Engineer: The target is an SMP-30/gluconolactonase/LRE family protein from Actinomycetes, possibly a single domain.

Target sequence: MTIEMIADGLGFTEGPAYLPDGRVAVASVSHGCVYIMDPGGGSPERIDTGGGPNGLCVGSDGSIYVAQNGGNFGADATAGPGVQVIRDGRVDFLAEGMDAPNDLVLGPDGRLWVTDTRAEMDFFHPDESKPVMAVDR

Starting minibinder: MKTLKVKKGDIELPAVMGRKGDMLIMTIPKPDDIDDSLILVMPAPDLDEDEEEVEELKELIKKFFPDVEVEIEEVN

This is the structural model for those sequences.
């Protein structure tokens, strides 16, 4: 069993996920972007999302869905809280007007289920599953 | 369900993991520079059932971070 470090220097990252083609995506909360890289290492591709992207999940078509926390944790405020999608290197919002989205998954009905962490969240309660919202993709 | 916790003293380092098959990707802040994360790839152990693989993973993490403790936690 071997652990390999494949990257650093990408800021404070969250939401690691595999793409269908075997590449890896991480959200850089502090850099306001998603990085995509080969699991064998090498230079990552950068896709600017703004704000503080957090959890990621990936559709079978390679779309990357992003829980966009916004600037609530001191990150760049160029993107507000919401759910974003990355397709072909382009970033669009699927939903806006949330408080502080943290994580998301694809549900069995094909909708995204998003954990919307409130801005006043106490860091002593890191495992929050409420409230949860469904977003059409 | 069981997860991994990585601690330096009394401070938990927030490790986040993604999985595809028998492979695991993990992002964890550097103990000496919490504004920067390491991105690690490893075989995915069966945290619930294969104690030998879990112990091997703990030892490998300690090799990267000599001053940390690695624990298994039950999560409901």

Analyst: The effects discussed come from structure prediction, so neither structures nor outcomes are measured, and real binding may differ.

Engineer: The first trial swaps the binder's D to F at position 36, M to D at 42 and L to M at 57. What happens?

Analyst: Predicted binding is greatly reduced, with no reliable pose. Binder D36 had hydrogen-bonded to the target's G9–G11 backbone, while M42 and L57 covered target I3. Placing a charge against that hydrophobic residue may be costly.

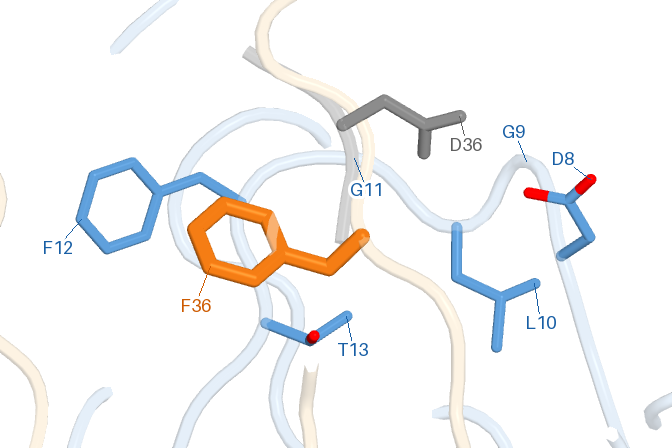
D to F at 36 near target D8–T13, with old side chains gray, new ones orange and target residues blue. Each close-up shows one of several predicted models, with close polar atoms joined by dashes; the text follows the consensus of the predictions, so the two can differ.

Engineer: Back on the starting design, what about M to R at 23, I to V at 25 and D to K at 36?

Analyst: Predicted binding is improved, making this the working design. Binder R23 rests against target Y18, which methionine only grazed, and V25 adds target A17 to its contacts. K36 makes no lasting contact, but removes a negative charge near target D8, plausibly easing repulsion. Binder D35 gains a hydrogen bond to target S30, while K30 loses its salt bridge to target D8. No single swap can be credited.

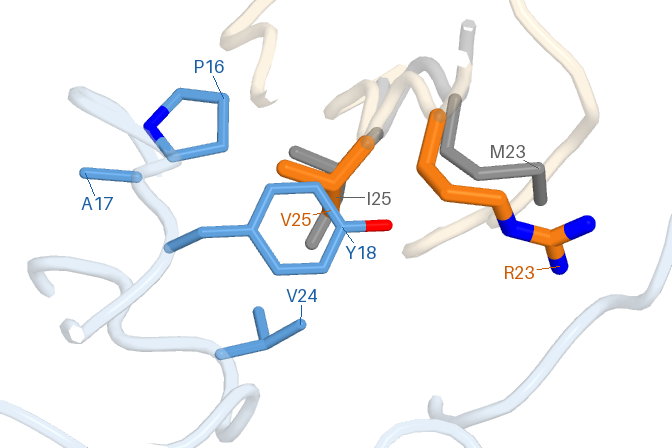
I to V at 25 and M to R at 23, beside target P16, A17, Y18 and V24.

Engineer: V to Q at 16, R to Q at 23, I to L at 34 and I to V at 39?

Analyst: Predicted binding is essentially unchanged, so the working design stays. Binder Q16 reaches target E14, but Q23 mostly leaves target Y18. The shorter V39 loses target M37 while keeping its backbone hydrogen bonds to target I6 and A7, which may matter more.

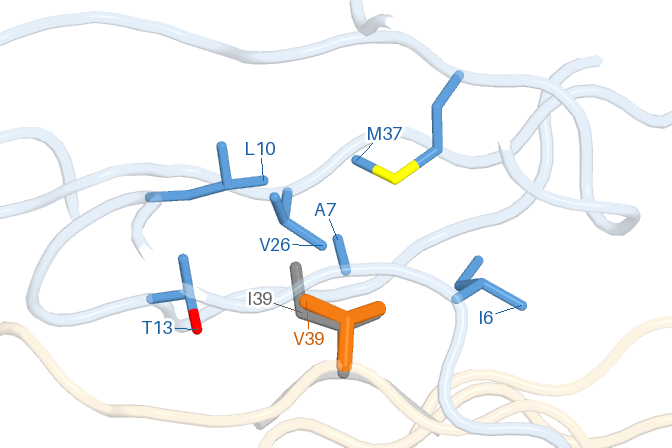
I to V at 39, with target I6, A7, V26 and M37.

Engineer: How do K to H at 20, S to N at 37 and I to W at 39 fare?

Analyst: They are predicted to weaken binding sharply, and no convincing complex forms. Binder I39 had nestled among target I6, A7, V26 and M37, where tryptophan may be too large. K20's hydrogen bonds to the target backbone are also at stake.

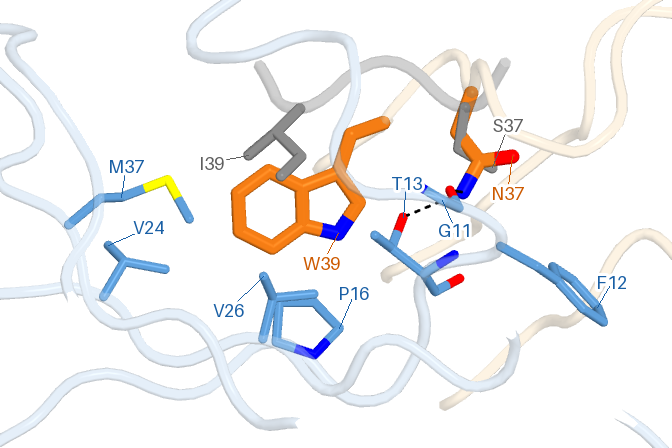
I to W at 39 and S to N at 37, near target T13, V26 and M37.

Engineer: L to K at 40, E to Q at 53 and F to W at 64?

Analyst: The combination is computed to be highly unfavorable, leaving the pose uncertain. Binder L40 had covered target I3 and M5, and F64 also met M5. Lysine in that strand position may suit this hydrophobic surface poorly.

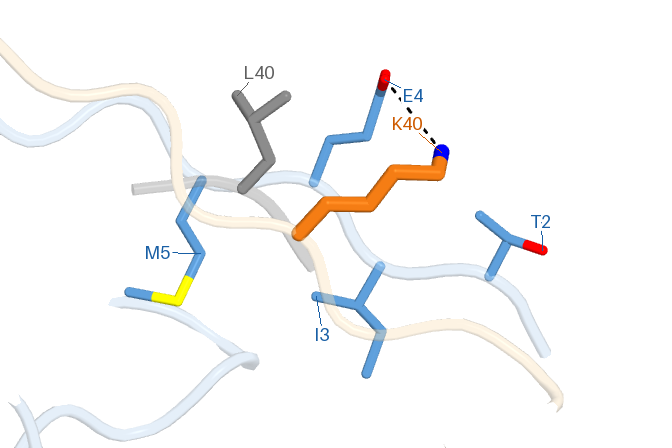
L to K at 40, beside target I3 and M5.

Engineer: V to T at 16, K to L at 20 and D to G at 67?

Analyst: Predicted binding holds level, and nothing is kept. Binder T16 trades packing on target P16 for a hydrogen bond to the target's G15 backbone. L20 loses lysine's hydrogen bonds but still lies against target Y18, suggesting those bonds are dispensable. Position 67 stays off the interface.

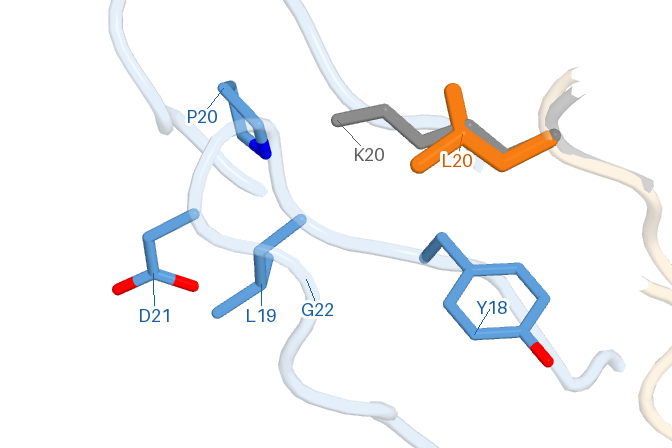
K to L at 20, near target Y18, L19 and P20.

Engineer: M to L at 26, I to F at 39 and L to A at 40?

Analyst: Predicted binding is much weaker, with no dependable placement. Binder residues 39 and 40 lie in the strand that pairs with the target. Phenylalanine might crowd target V26 and M37, while alanine would cover less of target I3 and M5.

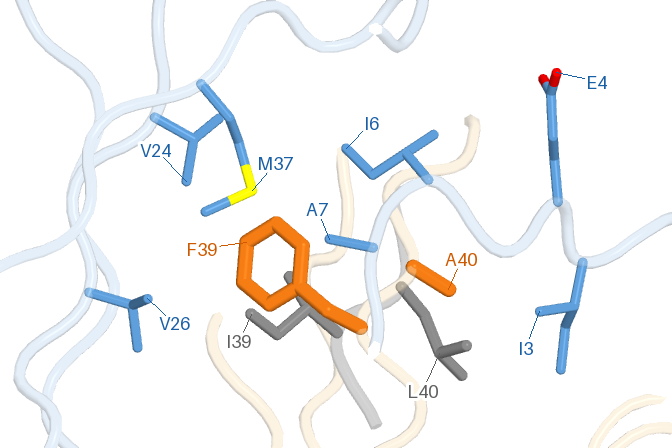
I to F at 39 and L to A at 40, near target I3, I6, V26 and M37.

Engineer: V to W at 16, K to H at 20, V to Y at 25 and F to M at 64?

Analyst: These are predicted to diminish binding severely, and the pose is unresolved. Both binder valines had touched target P16, so two large rings there could obstruct docking, though the other swaps may contribute.

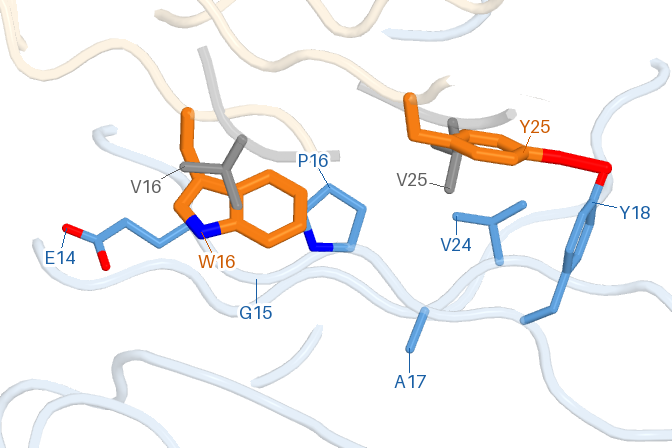
V to Y at 25 and V to W at 16, around target P16, Y18 and V24.

Engineer: V to T at 16, L to F at 47, E to A at 53 and F to K at 64?

Analyst: This trial is predicted to strengthen binding and becomes the working design. Binder T16 again bonds to the target's G15 backbone, and K64 retains contact with target M5, presumably through its hydrocarbon stem. F47 and A53 make little or no contact. Elsewhere, binder D46 gains a hydrogen bond to target T2, and I39 reaches target T13. T16 appeared earlier without a net gain, so its role is uncertain.

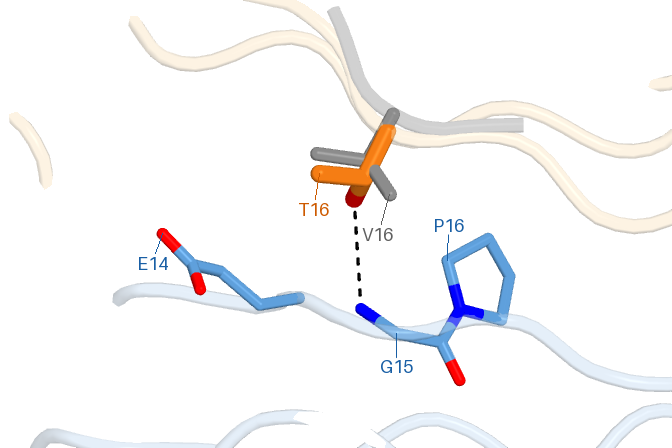
V to T at 16, with target E14, G15 and P16.

Engineer: K to E at 20, P to S at 45 and D to N at 50?

Analyst: Predicted binding stays about the same, as does the working design. Binder E20 loses the hydrogen bond to target P20 but still leans on target Y18, so positive charge seems unnecessary there. The other two positions have no persistent target contact.

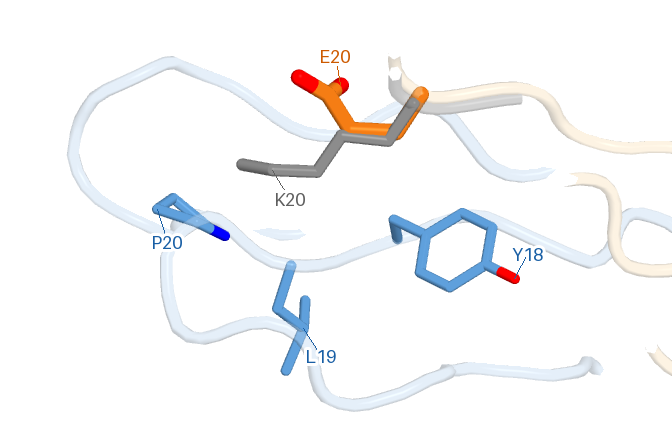
K to E at 20, beside target Y18, L19 and P20.

Engineer: R to M at 19, L to F at 24, S to A at 37 and I to V at 39?

Analyst: Predicted binding is substantially reduced. Without a hydroxyl, binder A37 loses serine's hydrogen bonds to the target's G11 and T13 backbone. V39 loses target T13 and M37, although F24 gains a backbone bond to target Y18. Since V39 was tolerated earlier, the missing serine is a reasonable suspect.

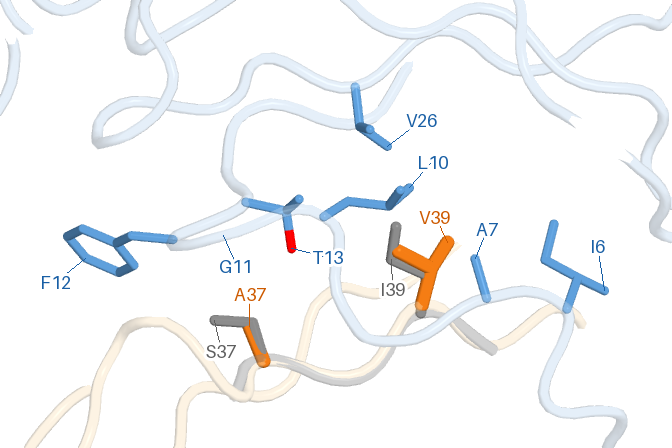
I to V at 39 and S to A at 37, near target I6, G11 and T13.

Engineer: K to N at 20, K to R at 36, L to F at 40 and V to L at 41?

Analyst: Predicted binding is effectively unchanged, so these are not adopted. Binder R36 forms a salt bridge with target D8, F40 adds target M5, and L41 reaches target P39. N20 loses the bond to target P20. The added contacts bring no clear net benefit.

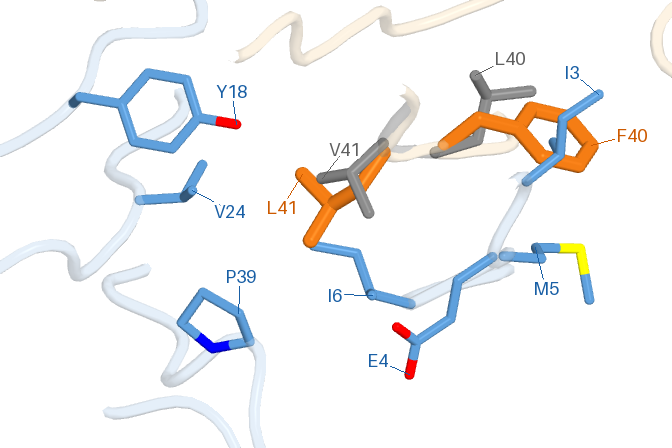
V to L at 41 and L to F at 40, with target I3, M5, I6 and P39.

Engineer: D to N at 35, S to R at 37, V to L at 41 and E to L at 56?

Analyst: Together they are computed to be very unfavorable. Binder N35 loses target G11 and S30, while R37 keeps a bond to target T13 but not G11. Binder T16 and T27 also lose hydrogen bonds to the target backbone. L41 behaves as before, pointing toward the loop swaps as a likelier cause.

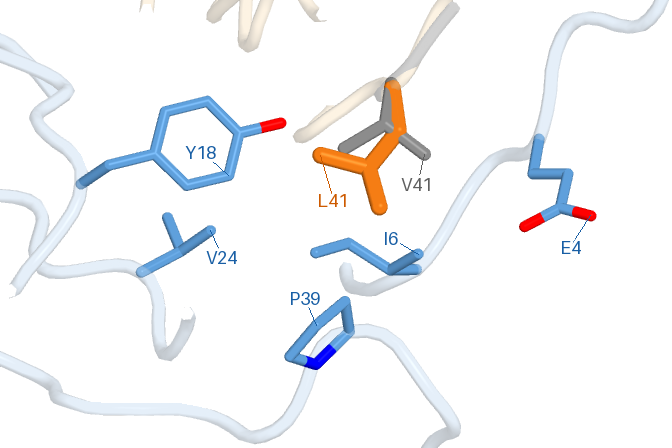
V to L at 41, near target E4, I6 and P39.

Engineer: M to Q at 17, D to E at 35 and I to Y at 39?

Analyst: Predicted binding is far weaker. Binder Y39 reaches target L10 and V24 and bonds to the target's A25 backbone, and E35 adds a bond to target H31. Yet binder S37 and D46 lose bonds to target T13 and T2, respectively. The larger side chains may disturb the surrounding fit.

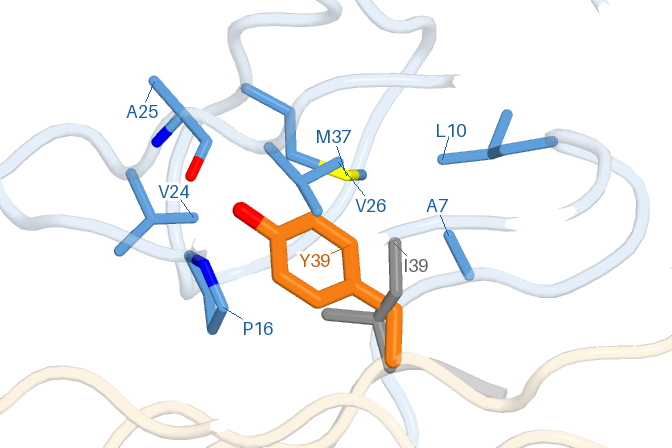
I to Y at 39, among target L10, V24, A25 and V26.

Engineer: V to M at 25, L to F at 40, E to Q at 56 and L to F at 60?

Analyst: The set is predicted to weaken binding greatly. Binder M25 reaches target I6, both phenylalanines add target M5, and Q56 bonds to target M1. Meanwhile, binder R23 leaves target Y18 and D35 loses target S30. These mixed changes do not readily explain so large a drop.

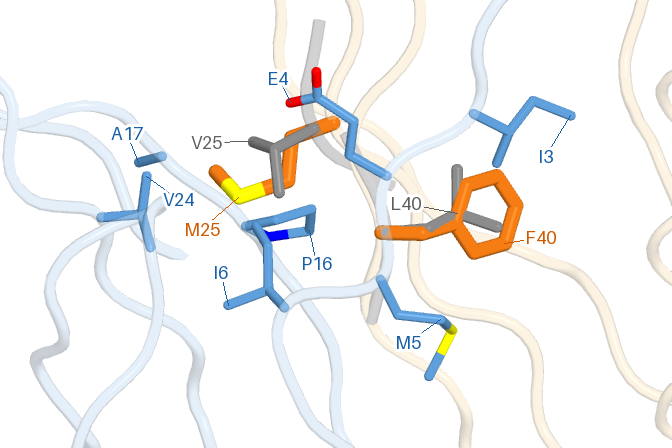
V to M at 25 and L to F at 40, near target I3, M5, I6 and P16.

Engineer: L to I at 24, I to G at 34, D to E at 35 and I to Y at 39?

Analyst: Predicted binding is heavily reduced. The pose shifts, and binder Y39 lies against target I3, E4 and M5, abandoning its backbone pairing with target I6 and A7. G34 has no side chain to cover target F12, and binder T27 loses its bonds to target T13. Bulk at 39 and a looser loop could both contribute.

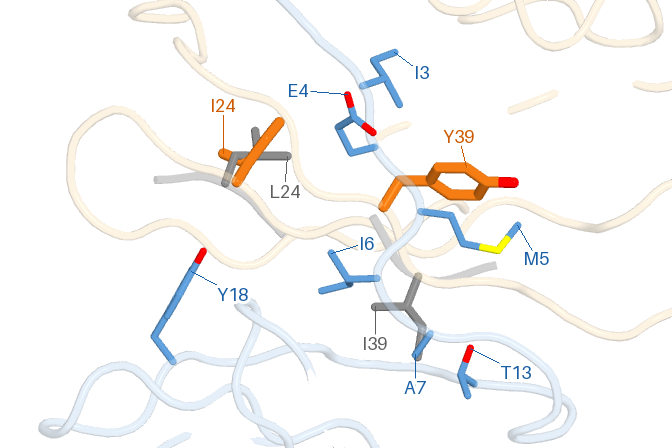
I to Y at 39 and L to I at 24, with target I3–A7 and Y18.

Engineer: Which design is best overall?

Analyst: The one combining the second and ninth trials. Its predicted binding is much stronger than the starting design's, and its interface is modelled confidently.

Final sequence: MKTLKVKKGDIELPATMGRKGDRLVMTIPKPDDIDKSLILVMPAPDFDEDEEAVEELKELIKKKFPDVEVEIEEVN

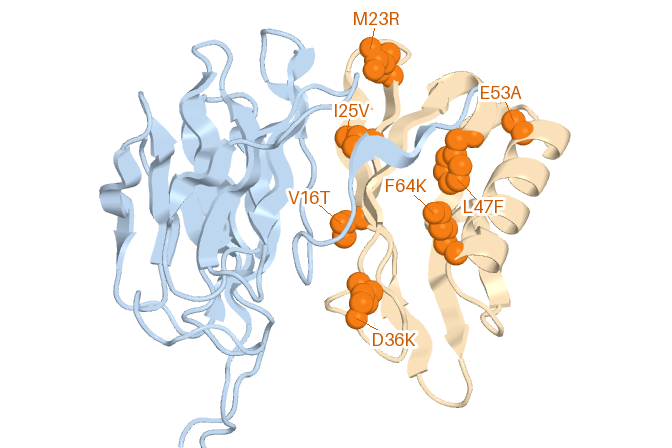
The final complex, with the target pale blue, the binder pale orange and side chains that differ from the start as orange spheres.

Engineer: What does this target want from a binder?

Analyst: The predictions favor a binder strand whose residues 39 and 41 pair with the backbone of target E4, I6 and A7. They favor branched aliphatic side chains at binder positions 25 and 39, and hydrophobic ones at 40, 42, 57 and 60 around target I3.

Small hydroxyl-bearing residues, binder T16, T27 and S37, suit the target's G11–G15 loop, with binder I34 covering target F12 and D35 bonding to target S30. Binder residues 20 and 23 cover target Y18, and position 20 accepts varied chemistry.

Avoid aromatics at binder position 39, bulk at 25, and replacing D35 or S37. Each accompanied large predicted losses, though always alongside other swaps.